# Minibinder variants against a Corynebacterium thioesterase domain-containing protein

The target is a thioesterase domain-containing protein from Corynebacterium.

Target sequence: MKHSEIFEKFVAVSQTRPLNDEELQLINSHPQGLAGLIGLRFTHISADEIRSEVDVVPDHHQPWGVANGGLFCTITESTASVGSLILAGKPVVGVNNNTDFLKPVAEGTVTAVATPLYKGRRTQLWEVKISQGDVLLAASTLRTMVVQ

Starting binder sequence: STQAEEDALYIALTAFMMTGPPEEHIDLVQRAADKALESGKSAAEALELVKKFRGDPEAAKRYLQ

Predicted starting complex, target first:
Amino acid sequence: MKHSEIFEKFVAVSQTRPLNDEELQLINSHPQGLAGLIGLRFTHISADEIRSEVDVVPDHHQPWGVANGGLFCTITESTASVGSLILAGKPVVGVNNNTDFLKPVAEGTVTAVATPLYKGRRTQLWEVKISQGDVLLAASTLRTMVVQ
Amino acid sequence: STQAEEDALYIALTAFMMTGPPEEHIDLVQRAADKALESGKSAAEALELVKKFRGDPEAAKRYLQ
């Protein structure tokens, strides 16, 4: 089987329904790369919405004891990029990540919700909001583009 | 194989590819999954091999011999 066939099959599943809990566990069971390094886990994957969580720990902190703004940027990029794979049916790269850091957080679980704003022929635009409970911590627009 | 088993296999392969492993390692895991299916194993059995080989390219090489 080819890479394209694997992605097409994943897209077909995700376009039909949200991934179930067992499928989410498969996605989360071998974390690697920057998303793995920060402890990101997906909690919902569908064509309409991607949700993820990160537990904020001292390794995420800037020198003054709160999460580095870069943590939010990484969460945004990692979360929305899965959604772009589903929408495009092809691998994507980030083109622009514009994240506003609204309130600090030092510990506990933060939740990201990515929703699509626009799908072009080769580009995708996402809104990503990061919260802790009812408190909005960061808001982002993320633009991605198909690799080929 | 059931549809649920096939879906899980492709989701696991997609997840592995998204982690950015070396292309040779991706090829080994894909070829091992193909060999398993062609030999009559179910999608669920192929999935268990994918889980094993995504962490162990040398085991994948031995399986493919």

All structures here are computed rather than measured, so every effect on binding is a prediction.

## 1. I11F

The replacement I11F sends computed binding far below that of the starting design. In binder helix 1, I11 rests against target F10, E23 and I27, whereas the mutant cannot be placed reliably on the target. Both side chains are hydrophobic, so the likely problem is that a rigid ring does not fit the space isoleucine occupies. The starting design remains the running best.

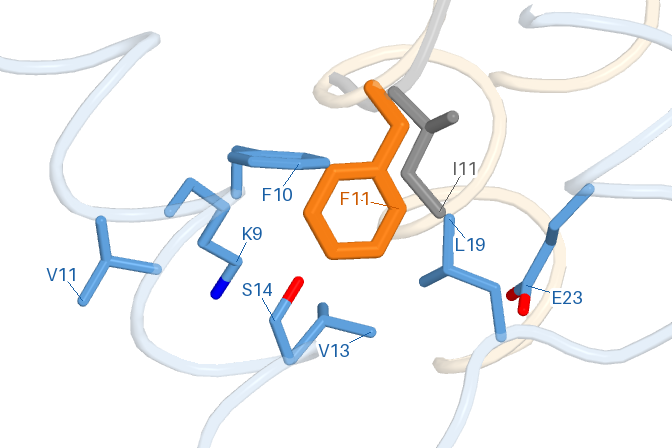
I11F laid onto the earlier design's pose, with the old side chain gray, the new one orange and target residues, including F10, V13, L19 and E23, blue. Only one of the repeated predictions is pictured each time, with dashes for its possible hydrogen bonds; only those that persist from model to model count as bonds in the text.

## 2. L13Y

For L13Y, the predicted effect is strongly negative. Binder L13, also in helix 1, lies against the nonpolar side chains of target M1 and I6. With tyrosine there is no dependable model of the complex, which leaves open whether the bulky ring or its polar hydroxyl is responsible.

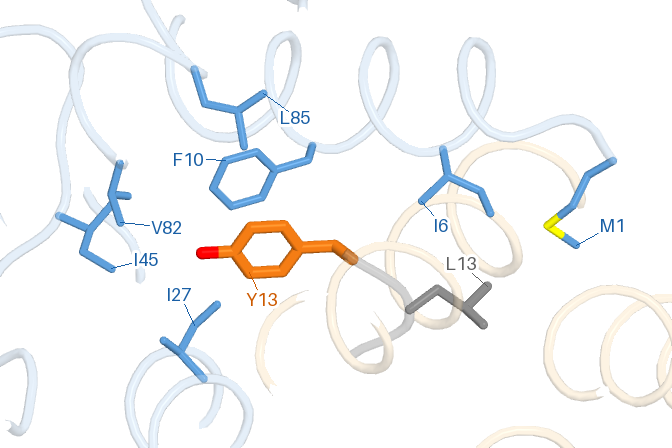
L13Y overlaid on the earlier design's pose, with target residues including M1, I6 and F10.

## 3. L13F

L13F is predicted to diminish binding sharply. The leucine that meets target M1 and I6 again gives way to a ring, and again the binder's placement becomes uncertain. Since phenylalanine has no hydroxyl, the two mutants together point to the size or flat shape of the ring as the difficulty.

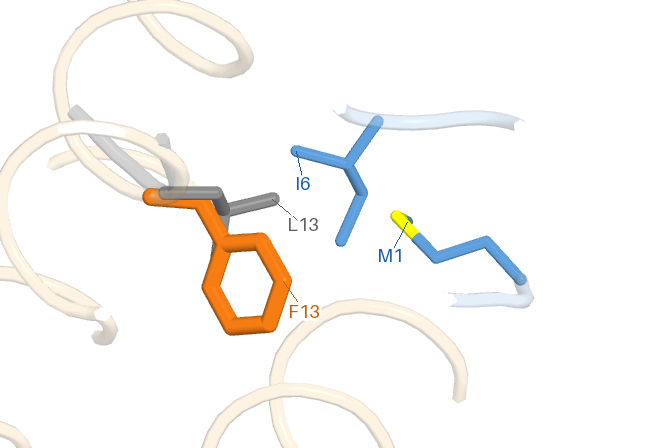
L13F superimposed on the earlier design's pose beside target M1 and I6.

## 4. T14F

With T14F, computed binding goes up by a large margin. Threonine at this helix 1 position contacts target F7 and F10. Phenylalanine keeps both and extends to target I27 and L85, while binder A12 gains a contact with target L26.

The target residues around position 14 are all hydrophobic, and the ring probably fills a pocket that the small, partly polar threonine leaves underfilled. T14F is carried forward as the running best.

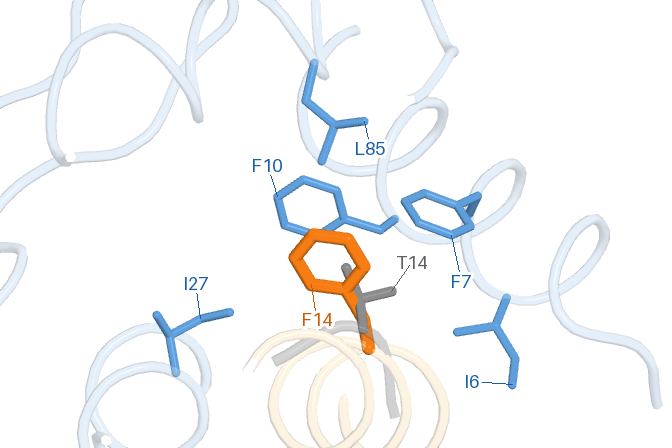
T14F among target I6, F7, F10, I27 and L85.

## 5. E23M

The binder replacement E23M has a negative predicted effect. In helix 2, the glutamate only grazes target H3, and methionine makes fuller contact with that histidine. The added contact does not explain the decline, though losing a negative charge may play a part. The binder keeps E23.

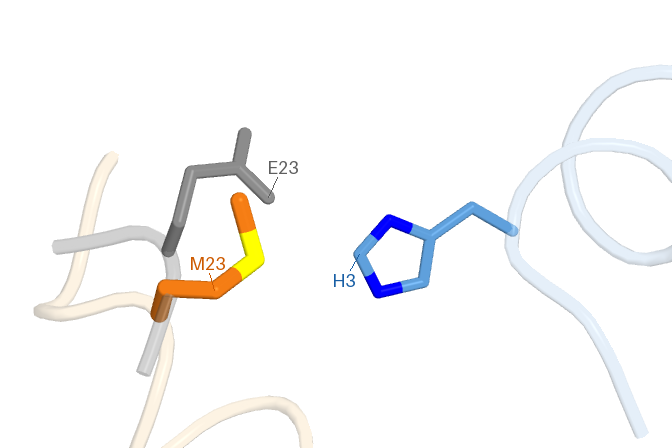
Binder replacement E23M next to target H3.

## 6. T19S

T19S is predicted to boost binding. In the running best, T19 of helix 1 touches target Q32. Serine touches both Q32 and target H30, and binder F14 picks up target I6. Serine retains the hydroxyl but lacks threonine's methyl group, which may let the helix settle more easily against this polar target loop. The running best is now T14F/T19S.

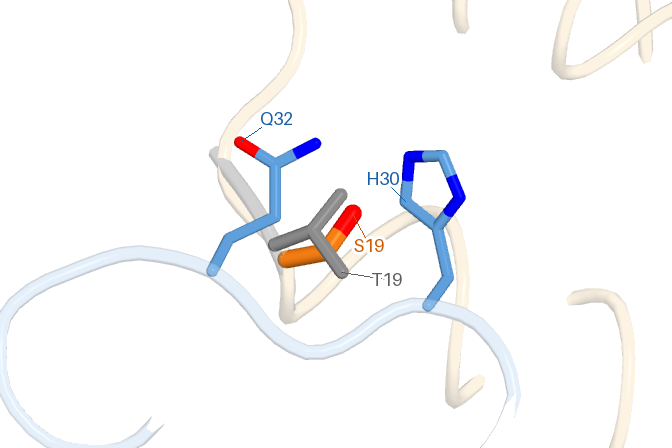
T19S with target H30 and Q32.

## 7. Y10I

Computed binding is about the same with Y10I. Binder Y10, in helix 1, lies across target M1, I6 and K9, and isoleucine exchanges the I6 contact for one with target F10. Elsewhere, binder F14 loses target I6 and I27, and binder M17 loses target F7. The neutral outcome suggests that an aliphatic side chain can stand in for the ring here, but the running best retains Y10.

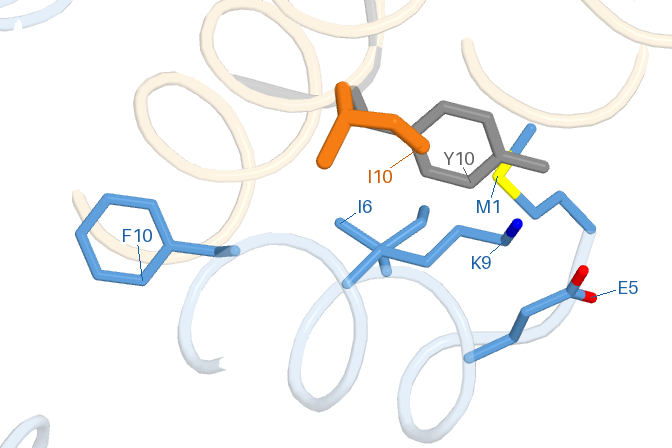
Y10I with target M1, E5, I6, K9 and F10.

## 8. D7K

D7K drives computed binding steeply down. Binder D7, in helix 1, touches target V13 and forms a salt bridge with target R17, although it also lies near the negatively charged target E23. The lysine mutant yields no trustworthy bound arrangement. Reversing the charge plausibly turns attraction to R17 into repulsion, at a cost that any pairing with target E23 fails to repay.

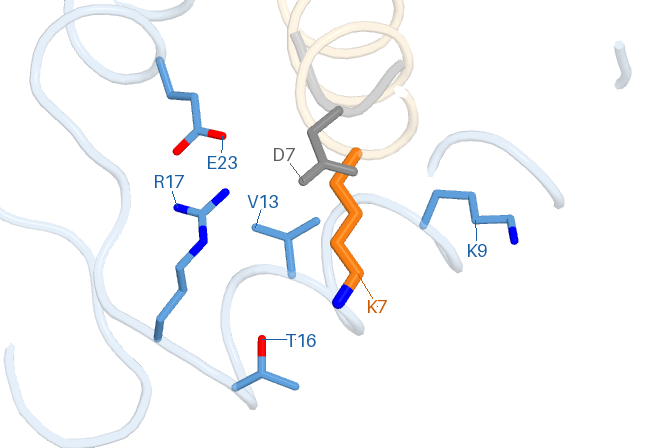
D7K with target K9, V13, R17 and E23.

## 9. F14V

The predicted effect of F14V is large and negative. Valine still meets target I6, F7 and F10 but falls short of I27 and L85. Binder M18 shifts from target F7 to V82 and L85, while binder A12 and S19 lose target L26 and H30, respectively.

Valine is close to threonine in size and shape, and both fare much worse than phenylalanine. Position 14 therefore seems to need reach and volume as well as nonpolar character, and F14 stays.

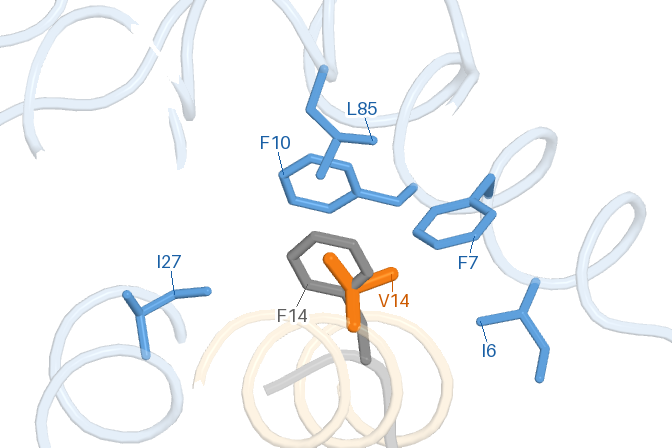
F14V among target I6, F7, F10, I27 and L85.

## 10. Q30W

Q30W is predicted to diminish binding. From helix 2, Q30 hydrogen-bonds to target H3 and leans on target I6. Tryptophan spreads over target K2, H3 and I6 without that hydrogen bond. Binder M17 also loses target I6, and binder D34 loses its hydrogen bond to the backbone of target M1. The large indole may be displacing neighboring interactions to make room for itself.

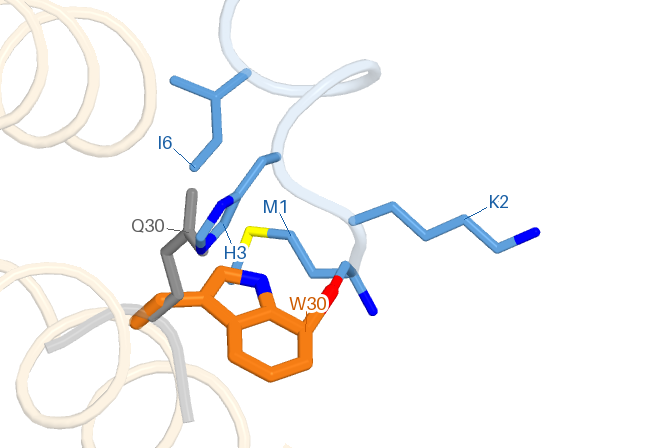
Q30W beside target M1, K2, H3 and I6.

## 11. L13F

When L13F is made in the T14F/T19S background, computed binding goes down. Phenylalanine contacts target M1 and I6 just as leucine does, but the helix 2 contacts rearrange. Binder E23 and Q30 lose their hydrogen bonds to target H3, and binder I26 comes into contact with it. Q30 also leaves target I6 for M1, where it bonds to the backbone.

The penalty is milder than in mutant 3, perhaps because the improved interface can absorb an awkward ring. Leucine is still favored in both backgrounds.

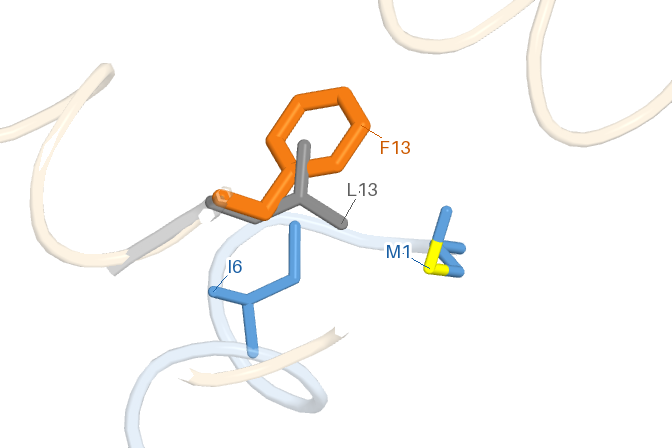
L13F with target M1 and I6.

## 12. I11N

I11N has a strongly negative predicted effect. In the running best, I11 sits against target E23 and I27, and with asparagine the complex can no longer be modeled with confidence. Asparagine adds no bulk, so the likely cost is a polar amide in a place that calls for a hydrophobic side chain.

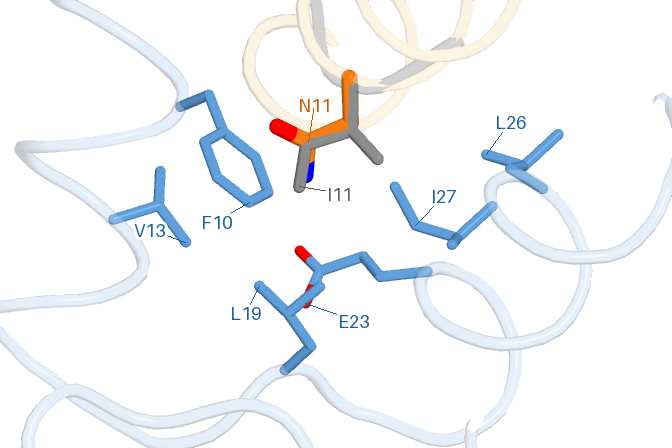
I11N laid onto the earlier design's pose, with target F10, V13, L19, E23, L26 and I27.

## 13. D34E

D34E leaves computed binding essentially unchanged. Binder D34, in helix 2, rests against target M1 and hydrogen-bonds to its backbone. The longer glutamate preserves the bond but gives up the packing, which appears to matter little. The running best keeps D34.

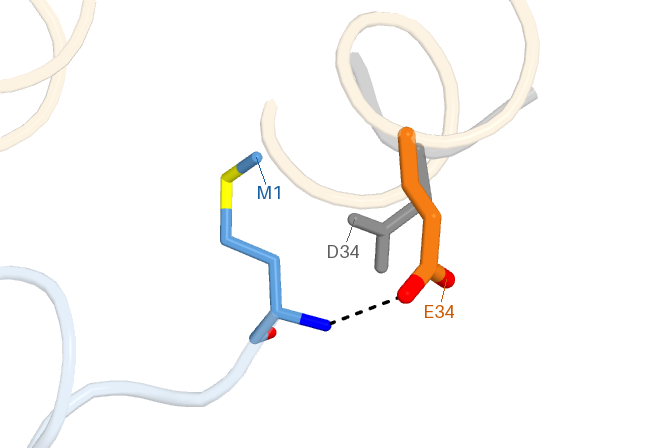
D34E next to target M1.

## 14. I11M

Computed binding goes down with I11M. Where isoleucine contacts target E23 and I27, methionine reaches target F10, V13, L19, E23 and L26 but misses I27. Binder D7 also loses target V13, and binder A12 loses target L26.

Touching more of the target is no guarantee of a better fit. Taken with the phenylalanine and asparagine mutants, this result suggests that the site prefers the compact, branched, nonpolar shape of isoleucine.

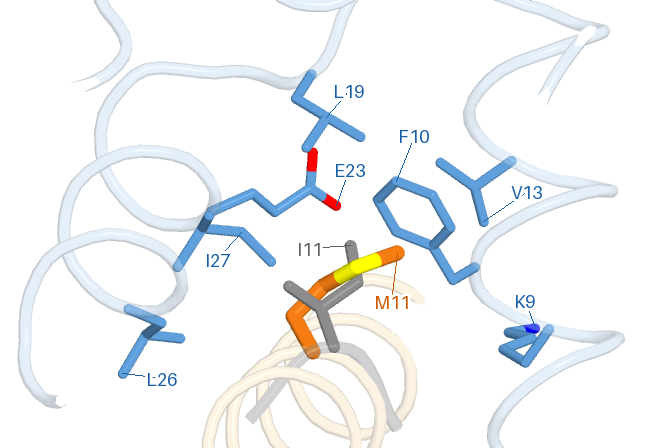
I11M among target residues including F10, V13, L19, E23, L26 and I27.

## 15. D34S

The predicted effect of D34S is neutral. Serine only brushes target M1 and lacks the aspartate's hydrogen bond to its backbone. Meanwhile, binder I26 gains target H3, and binder F14 loses target I6. The hydrogen bond seems dispensable, possibly because water can satisfy the end of the target chain about as well. The replacement is not kept.

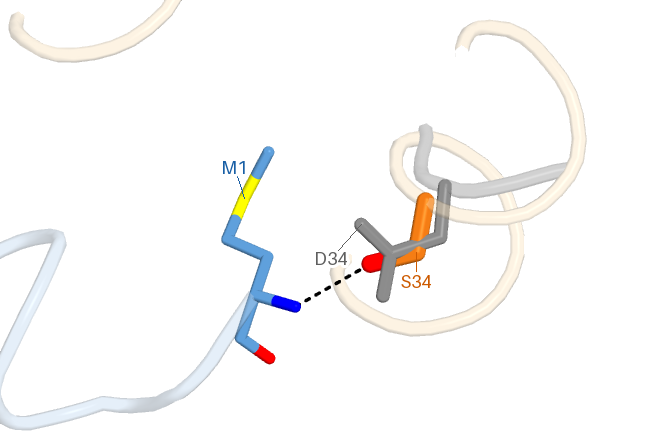
D34S next to target M1.

## 16. A12G

A12G makes no appreciable difference to computed binding. The alanine methyl in helix 1 meets target L26, and glycine all but loses that contact. Binder I11 gains target V13 and binder I26 gains target H3, while binder M18 loses target F7. Either the methyl contributes little or these shifts offset its removal. A12 stays in the running best.

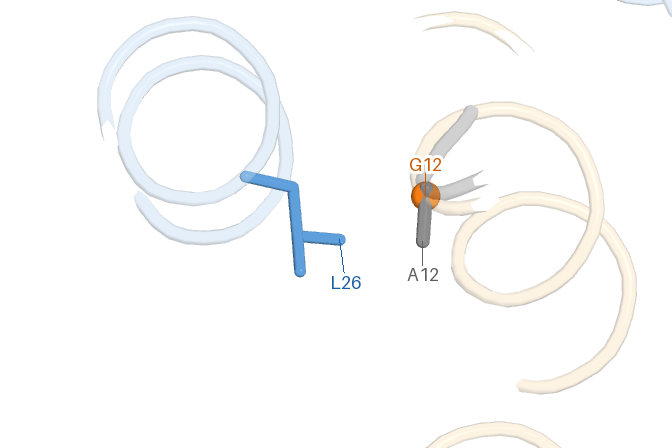
A12G beside target L26.

## 17. A33V

With A33V, computed binding holds roughly steady. Binder A33, in helix 2, scarcely reaches target M1, and valine closes the gap. Binder Q30 also gains contact with M1, while binder F14 loses target I6. Extra packing on a terminal residue that may be mobile seems to add little by itself, and valine is not carried forward.

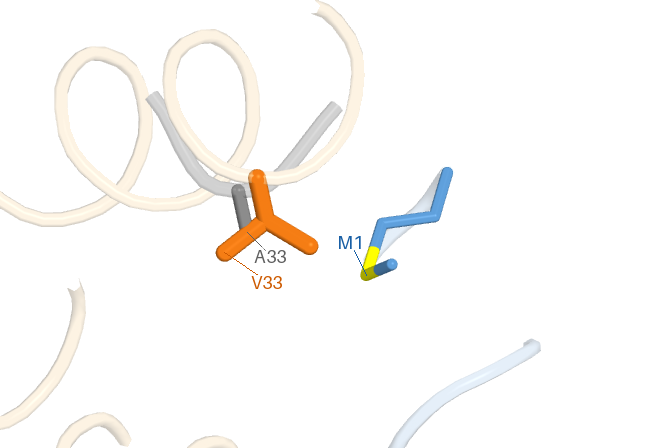
A33V beside target M1.

## 18. Q30I

The predicted effect of Q30I is positive. Isoleucine gives up the glutamine's hydrogen bond to target H3, keeps the contact with target I6 and adds target M1. Binder I26 gains H3, and binder F14 loses I6.

A medium-sized aliphatic side chain probably matches the nonpolar surface of M1 and I6 better than an amide does. Unlike tryptophan, it also leaves the nearby interactions of binder M17 and D34 intact. The running best becomes T14F/T19S/Q30I.

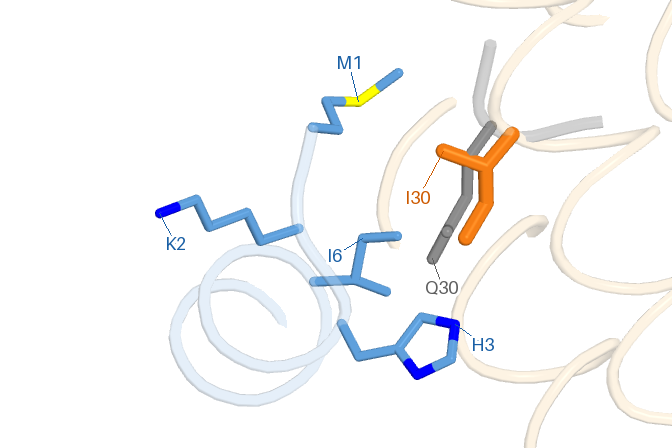
Q30I with target M1, K2, H3 and I6.

## 19. F16S

F16S is predicted to diminish binding. In helix 1, F16 lies against target H30, whereas serine makes no lasting contact with the target. Binder E23 loses its hydrogen bond to target H3, and binder I26 loses its contact there. In exchange, binder D27 hydrogen-bonds to H3, binder K51 touches target L26, and binder R54 bonds to the L26 backbone. These gains apparently do not make up for losing the ring against H30, and F16 is retained.

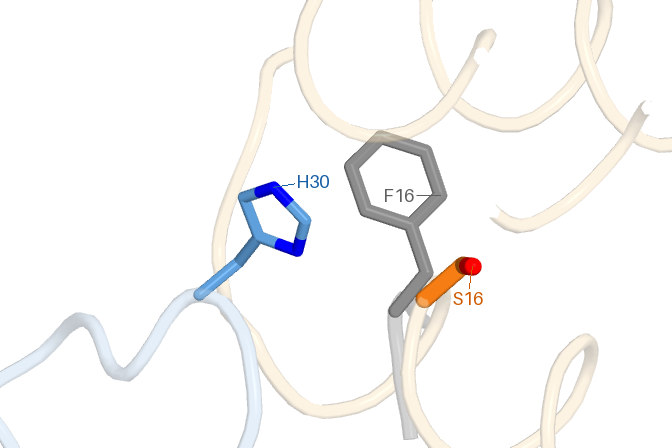
F16S next to target H30.

## The overall best design

The best design is T14F/T19S/Q30I. Its computed binding is far above that of the starting design, and its interface is modeled with confidence.

Final binder sequence: STQAEEDALYIALFAFMMSGPPEEHIDLVIRAADKALESGKSAAEALELVKKFRGDPEAAKRYLQ

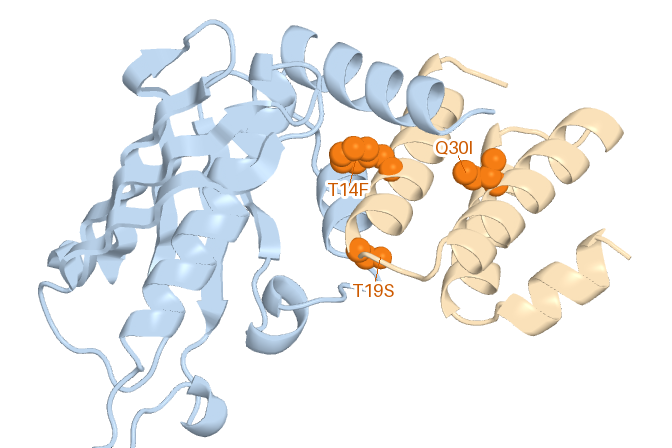
The whole final complex, with the target pale blue, the binder pale orange and the side chains of T14F/T19S/Q30I as orange spheres.

## What this target wants from a binder

The predictions favor a well-fitted hydrophobic face on binder helix 1. The largest gain comes from phenylalanine at position 14, which spans target F7, F10, I27 and L85. Around it, the preferred residues are isoleucine at 11 against target E23 and I27, leucine at 13 against target M1 and I6, and phenylalanine at 16 against target H30.

At the ends of this face, the predictions favor polar residues: aspartate at binder position 7 to pair with target R17, and serine at 19 beside target Q32. In helix 2, isoleucine at 30 suits target M1 and I6, and glutamate at 23 is preferred to methionine near target H3. Binder positions 10, 12, 33 and 34 tolerate the replacements tried, with no predicted gain.

The binder choices predicted to diminish binding are a small side chain at 14, an aromatic ring at 11, 13 or 30, asparagine or methionine at 11, lysine at 7, methionine at 23 and serine at 16. Overall, the models reward matching shape and charge more consistently than they reward added contacts.